The target was a GspS/AspS pilotin family protein from Vibrio: MPQDLGALTLVGAKSKANIVTLVLVKKKTVDMDRLVARVTVSFCENIEIRPLLEYGISYRIFTLGKNDKVENINVVSLAKCSS

The starting nanobody, numbered sequentially like the target, was: QVQLVESGGGLVQPGGSLRLSCAASGSLSILDPMGWYRQAPGKQRELVAHIILRSSTKYADSVKGRFTISRDNAKNTVYLQMNSLKPEDTAVYYCNEVYFPDDSLDPDDVGQPSSWGQGTQVTVSS

Backbone model:
């Protein structure tokens, strides 16, 4: 079921090996660079997700735009959490 | 790990058609991005086409309008339909899972895969 992530709706998820793939749909026009940064910080600070990143899990996040075309991919691993 | 085997290559005249198949030894999900690459003699391997999810596809300019990538997840297979073939399409064709680097947000920026199968030879000549 889709989850409401503000400007984004989660419509798909799958894990395979050490990669969790997420599919998000834009609900409205958004500044994608700013939203990607907010999602990355949110994942790095989440009490349930952070330990998975430390274990070596990566999140491959596809964002869909018009006509279900992938407009953006954000790969979040522990490396992105440290400056 | 999933092994990928390319097939369907051969010798064909200019203007001809071929359909390449990429069979996976294990399950493929629609969430597994897949691509076709090719390497002509003396050239670097290049991305020809890739598919993300059901229908988010991208093609090299040299093949746009002539080649079509598709997938059949029930058969664990990815296809490349090649029409209007030209001598410059002569190459060994490889399929692979697509690697996305963590320093780009562009789904068209595809990183180098770590390993490759044997590929399938396509030769276009009279």
């Amino acid at each position: 079921m889709p989850q409401d992530l503000g400007a984004l709706t989660l419509v798909g998820a799958k894990s395979k090996a050490n990669i969790v793939t997420l599919v998000l749909v834009k609900k409205k026009t958004v500044d994608m660079d700013r939203l990607v940064a907010r999602v990355t910080v949110s994942f790095c600070e989440n009490i349930e997700i952070r330990p998975l990143l430390e274990y070596g899990i990566s999140y491959r996040i596809f964002t869909l735009g018009k006509n279900d075309k992938v407009e953006n991919i954000n790969v979040v691993s522990l490396a992105k959490c440290s400056s | 790990q999933v092994q990928l085997v390319e097939s369907g290559g051969g010798l064909v005249q200019p203007g001809g058609s071929l359909r390449l198949s990429c069979a996976a030894s294990g399950s493929l999900s629609i969430l597994d991005p897949m691509g076709w690459y090719r390497q002509a003699p003396g050239k670097q391997r290049e991305l020809v086409a890739h598919i993300i999810l059901r229908s988010s596809t991208k093609y090299a300019d040299s093949v746009k309008g002539r080649f079509t990538i598709s997938r059949d997840n029930a058969k664990n297979t990815v296809y490349l339909q090649m029409n209007s073939l030209k001598p410059e399409d002569t190459a060994v064709y490889y399929c692979n899972e697509v690697y996305f680097p963590d320093d780009s947000l562009d789904p068209d920026d595809v990183g180098q895969p770590s390993s490759w199968g044997q590929g399938t030879q396509v030769t276009v000549s009279s």

All structures and effects on binding were predicted, with each outcome reflecting a computed assessment of the interface rather than a measurement.

The first trial changed the nanobody's S to M at position 27, S to M at position 56 and S to F at position 104. S56, in CDR2, had rested against target V70 and hydrogen-bonded to its backbone, while S27 and S104 had only grazed target K16 and I73, respectively. The variant ranked worse than the starting design, which remained the current lead. Its binding mode could not be modelled reliably. Methionine lacks serine's hydroxyl, so a lost hydrogen bond at position 56 was one possible cause.

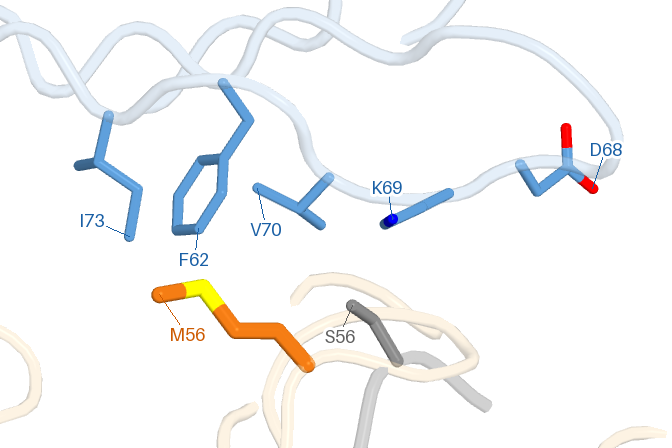
S to M at binder position 56 near target K69 and V70, with the old side chain gray, the new one orange and target residues blue. Dashes in these pictures mark polar contacts in a single prediction; the text counts only contacts that most of the models share.

The second trial introduced S to T at position 27, F to Y at position 100 and P to D at position 101. In CDR3, F100 had lain against target F62 and I73 and P101 had skimmed target V75; S27 had been near target K16. This design ranked far better and became the current lead. Y100 kept the same partners, D101 remained marginal and T27 made no consistent contact. Elsewhere, binder P33 met target F62, binder Y99 met target I19, and binder V98 formed a backbone hydrogen bond to target R60. Binder L31 lost target T21 and R60, and binder D102 drew back from target V75. The gain may therefore have come from a resettling of the loops.

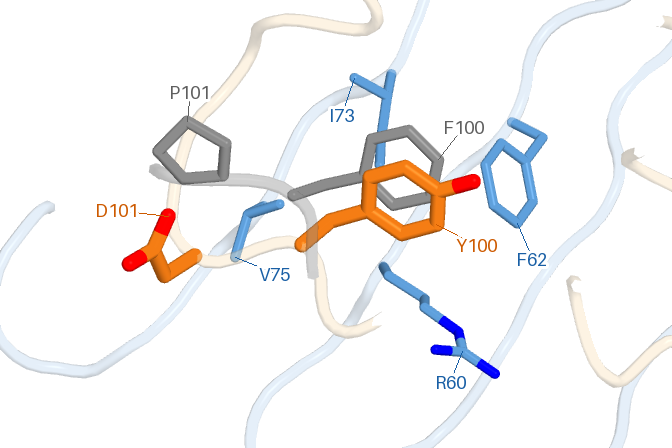
F to Y at binder position 100 and P to D at 101, with target R60, F62, I73 and V75.

The third trial combined L to Q at position 53, S to T at position 56 and S to Y at position 104. L53 had covered target V23 and L64, S56 had hydrogen-bonded to target V70, and S104 had brushed target I73. The result ranked far worse and was discarded. No dependable complex emerged, but a polar glutamine plausibly suited the hydrophobic patch less well than leucine.

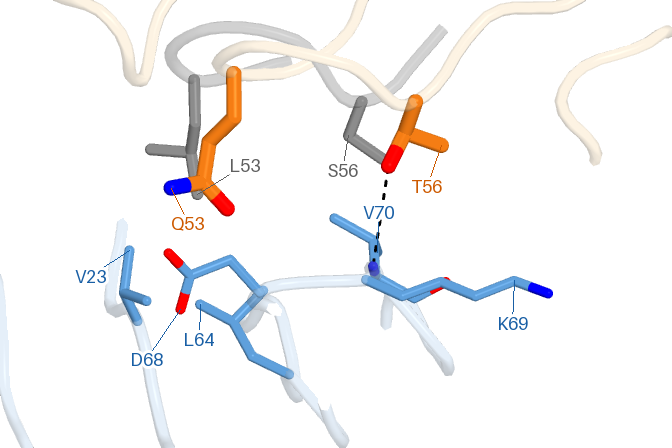
L to Q at binder position 53 and S to T at 56, with target V23, L64, K69 and V70.

The fourth trial made Y to F at position 100, D to P at position 101 and D to S at position 102. Y100 had contacted target F62 and I73, whereas both aspartates had only grazed target V75, with D102 also near target I73. Against the current lead, the variant ranked far worse. F100 retained the ring's contacts, and S102 lay against target V75 with a backbone hydrogen bond to target K80. However, binder D103 lost its salt bridge to target K80 and its hydrogen bond to the target V75 backbone, and binder V98 lost its bond to target R60. Proline restricts the backbone and may have forced a less suitable loop shape.

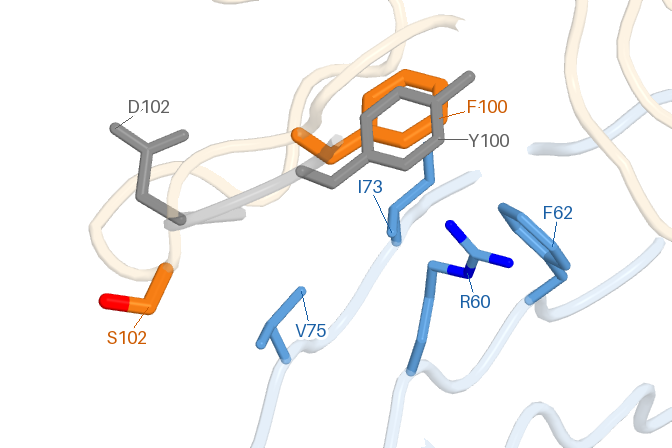
Y to F at binder position 100 and D to S at 102, with target R60, F62, I73 and V75.

The fifth trial paired Y to F at position 100 with V to A at position 110. Y100 had sat against target F62 and I73, and V110 had no regular partner. The ranking was essentially unchanged, so the current lead stayed. F100 made the same contacts, A110 remained unengaged and binder L105 gained contact with target V70. The tyrosine hydroxyl thus appeared dispensable.

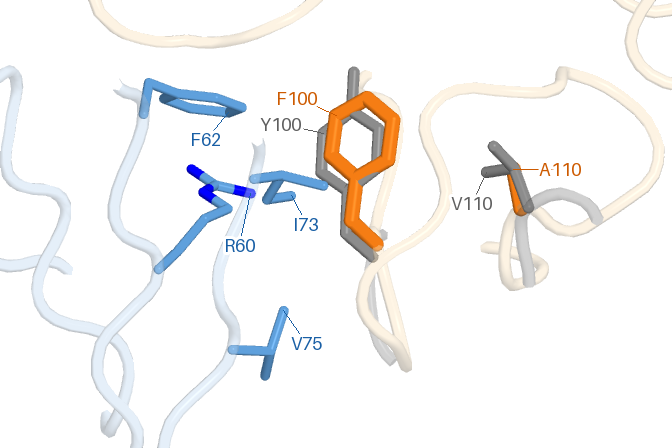
Y to F at binder position 100 and V to A at 110, with target R60, F62, I73 and V75.

In the sixth trial, the substitutions were S to W at position 29, D to W at position 102 and D to F at position 103. S29 had touched target K14, D102 had skimmed target I73 and V75, and D103 had bonded to target K80 and the V75 backbone. This combination ranked far worse and could not be placed on the target with confidence. Phenylalanine cannot form a salt bridge, and the bulky aromatic side chains may also have crowded the interface.

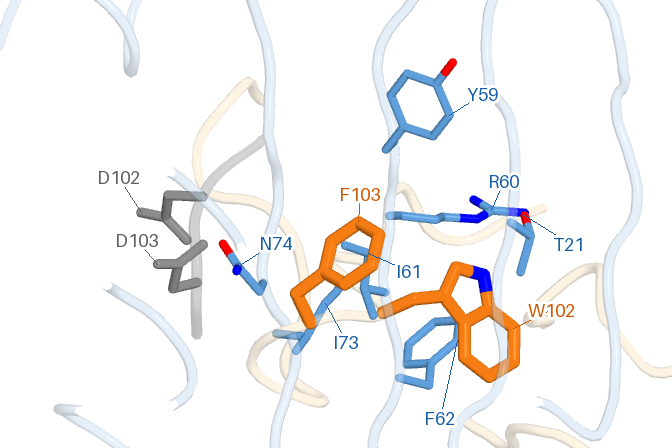
D to W at binder position 102 and D to F at 103, overlaid on the earlier design's pose near target R60, F62, I73 and N74.

The seventh trial tested Y to F at position 100 with D to S at position 102. Y100 had engaged target F62 and I73, and D102 had lightly touched target I73 and V75. The design ranked better and took over as the current lead. F100 now also reached target R60, S102 stayed peripheral, and binder L105 gained target V70. Because Y to F had seemed neutral in the fifth trial, serine was the likelier contributor, although its contacts did not explain why. This design differed from the fourth variant only at position 101, which showed that aspartate was strongly preferred to proline there, perhaps through loop conformation.

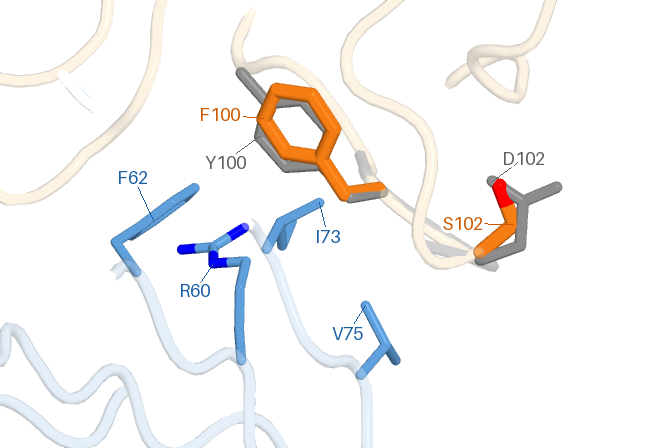
Y to F at binder position 100 and D to S at 102, beside target R60, F62, I73 and V75.

The eighth trial brought S to M at position 56, F to L at position 100 and D to H at position 103. S56 had engaged target K69 and V70, F100 had contacted target R60, F62 and I73, and D103 had bonded to target V75 and K80. It ranked far worse than the current lead, leaving no trustworthy model of the complex. Removing the hydroxyl, the phenyl ring or the negative charge could each have contributed.

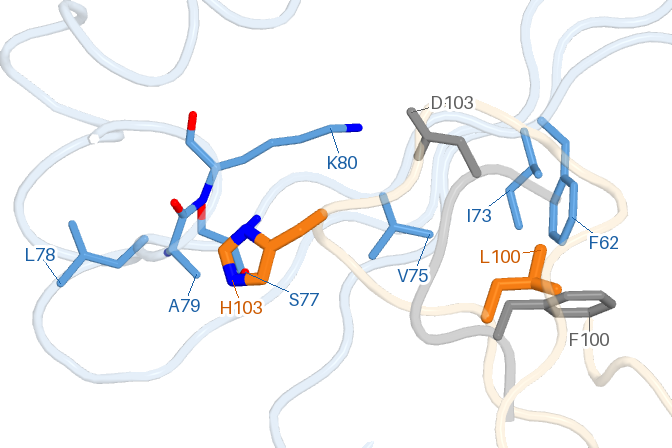
F to L at binder position 100 and D to H at 103, overlaid on the earlier design's pose near target F62, I73, V75 and K80.

The ninth trial involved S to D at position 29, D to N at position 32 and S to G at position 56. S29 had touched target K14, D32 had formed salt bridges with target K14 and K16, and S56 had engaged target K69 and V70. The variant ranked far worse, and its placement was uncertain. Neutral asparagine would forfeit the salt bridges and glycine the hydroxyl, losses that a new acid at position 29 apparently did not offset.

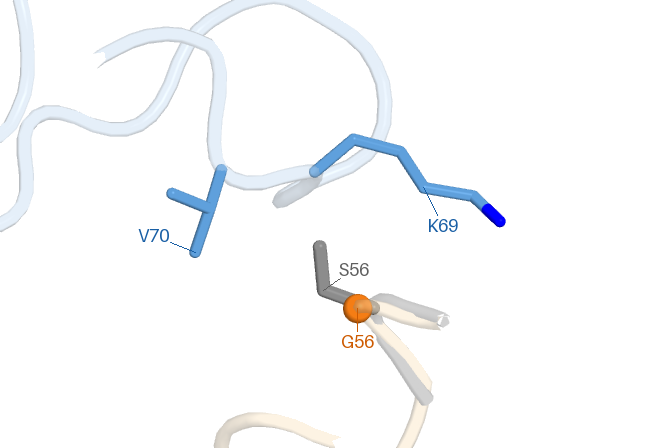
S to G at binder position 56, overlaid on the earlier design's pose near target K69 and V70.

The tenth trial made L to G at position 53, S to T at position 55 and D to S at position 108. L53 had covered target V23 and L64, S55 had made a backbone hydrogen bond to target K69, and D108 had been unengaged. This design ranked worse. T55 preserved the bond and S108 stayed free, but G53 had no lasting contact. Binder L31 picked up target V23, while binder D32 lost its salt bridge to target K16. Loss of leucine's hydrophobic contact seemed the most direct explanation.

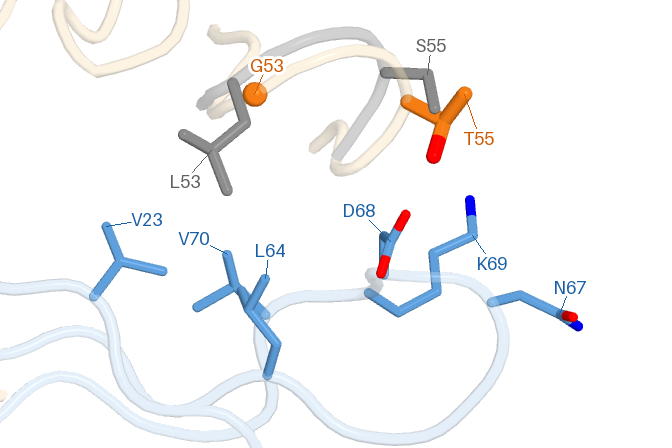
L to G at binder position 53 and S to T at 55, with target V23, L64 and K69.

The eleventh trial joined S to E at position 56 with F to I at position 100. S56 had touched target K69 and hydrogen-bonded to target V70, and F100 had spanned target R60, F62 and I73. Together they ranked far worse. E56 touched target V70 without the hydrogen bond, and I100 kept only target R60, adding a backbone hydrogen bond to it. Neighbouring contacts shifted too, with binder D32 losing target K16 and binder P33 losing target F62. The smaller, branched isoleucine probably could not cover the surface that a flat ring did, and a charged glutamate cannot donate a hydrogen bond as serine can.

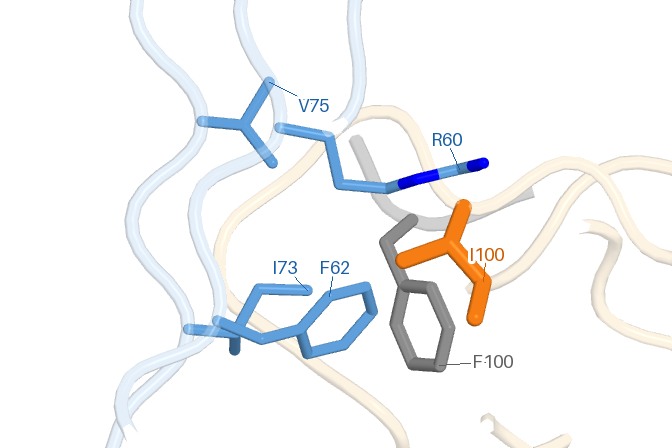
F to I at binder position 100, with target R60, F62, I73 and V75.

The twelfth trial introduced Y to W at position 99 and L to I at position 105. Y99 had rested on target I19, and L105 on target V70 and I73. The variant ranked far worse. W99 retained target I19, I105 kept only target I73, and binder V98 lost its backbone bond to target R60. Altered side-chain shapes may have displaced CDR3, though these modest changes did not fully explain so large a drop.

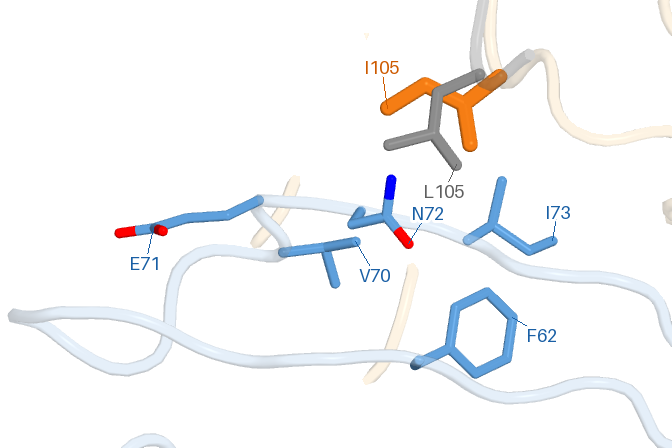
L to I at binder position 105, with target F62, V70 and I73.

The thirteenth trial combined L to Q at position 53 with D to G at position 103. L53 had lain against target V23 and L64, while D103 had bonded to target V75 and K80. A far worse ranking followed, with no reliable binding geometry. Both a hydrophobic contact and a charge pair were probably compromised, but their effects could not be separated.

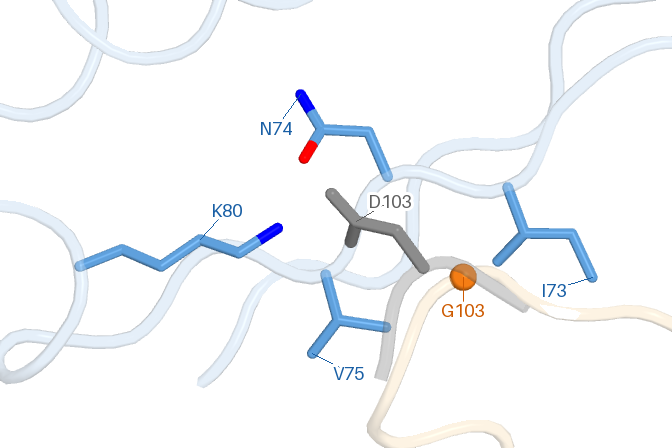
D to G at binder position 103, with target I73, N74, V75 and K80.

The fourteenth trial changed L to Q at position 31, S to L at position 102 and S to A at position 104. In CDR1, L31 had nestled against target A13 and K14; both serines had brushed target I73, and S102 also target V75. The design ranked far worse, and its contacts could not be assigned. Glutamine may have disrupted nonpolar packing, or leucine may have been too bulky at position 102.

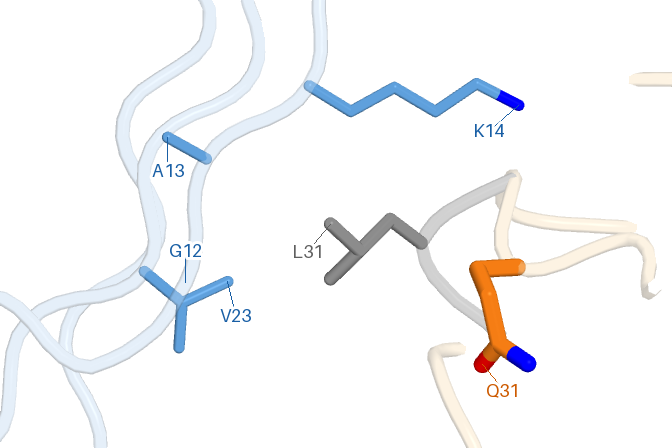
L to Q at binder position 31, overlaid on the earlier design's pose near target G12, A13, K14 and V23.

The fifteenth trial paired F to Y at position 100 with D to E at position 103. F100 had contacted target R60, F62 and I73, and D103 had bonded to target K80 and the V75 backbone. This pair ranked far worse. E103 preserved both bonds and also lay against target N74 and V75, but Y100 lost target R60, binder D32 lost target K16 and binder Y99 lost target I19. Since the two rings had seemed interchangeable in the fifth trial, glutamate's extra length was the likelier cause, perhaps shifting the nanobody to maintain the salt bridge.

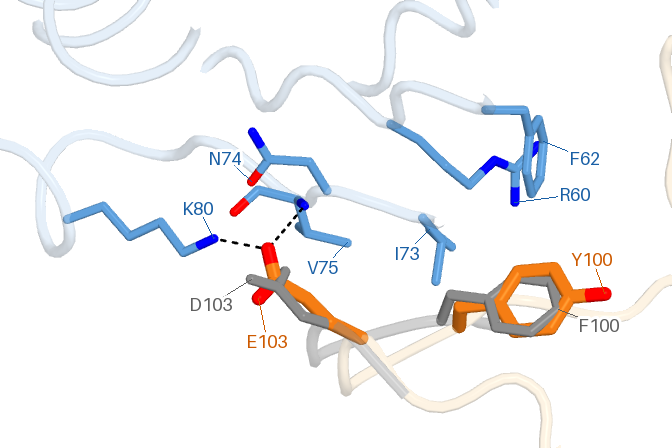
F to Y at binder position 100 and D to E at 103, with target R60, F62, V75 and K80.

The sixteenth trial made P to T at position 33 and S to G at position 104. P33 had pressed against target R60 and F62, and S104 had grazed target I73. The variant ranked far worse and yielded no credible arrangement on the target. Both substitutions add backbone freedom and may have loosened their loops, while threonine would also lack the proline ring's packing surface.

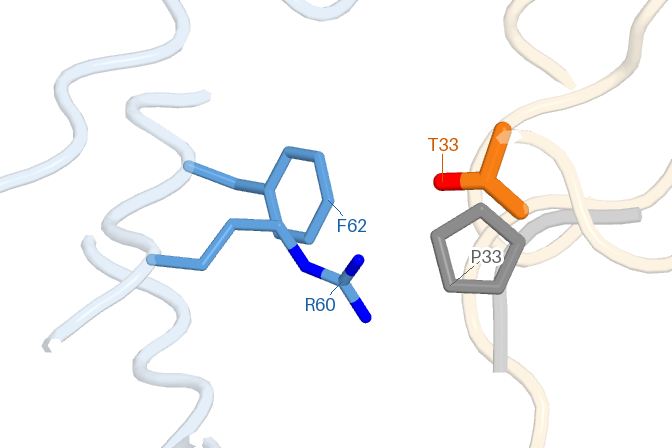
P to T at binder position 33, with target R60 and F62.

The best design overall came from the seventh trial: QVQLVESGGGLVQPGGSLRLSCAASGTLSILDPMGWYRQAPGKQRELVAHIILRSSTKYADSVKGRFTISRDNAKNTVYLQMNSLKPEDTAVYYCNEVYFDSDSLDPDDVGQPSSWGQGTQVTVSS

It carried S to T at position 27, P to D at position 101 and D to S at position 102, with position 100 restored to F. It ranked far better than the starting nanobody, and its interface was predicted with moderate confidence.

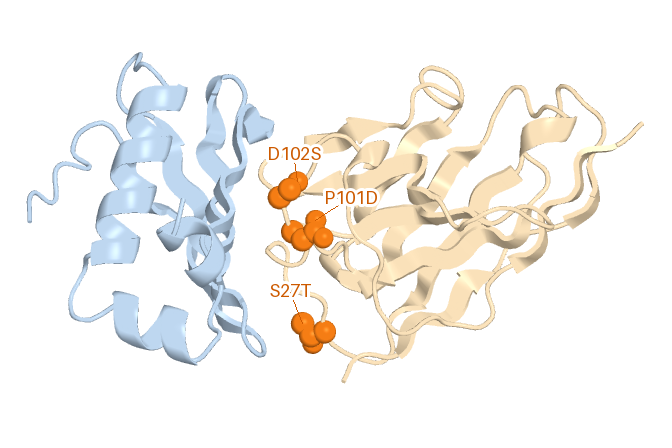
The whole final complex, with the target pale blue, the binder pale orange and side chains that differ from the start shown as orange spheres.

Overall, the predictions favored hydrophobic coverage of the target's strands: an aromatic ring at binder position 100 over target F62 and I73, leucine at 53 over target V23 and L64, and leucine at 105 over target V70 and I73, supported by binder L31, P33, I52 and Y99. Around this core, they favored aspartate at binder position 32 for target K14 and K16, glutamate at 97 for target K16, aspartate at 103 for target K80, and serine at 56 for the target V70 backbone. Most of these preferences were inferred from combined substitutions, and binder positions 52 and 97 were never varied. The clearest was for aspartate over proline at binder position 101, which, like the probably helpful serine at 102, hardly touched the target. The predictions disfavored binders with proline at 101, glutamine or glycine at 53, an aliphatic residue at 100, or any tested replacement of S56 or D103, even a chemically similar one.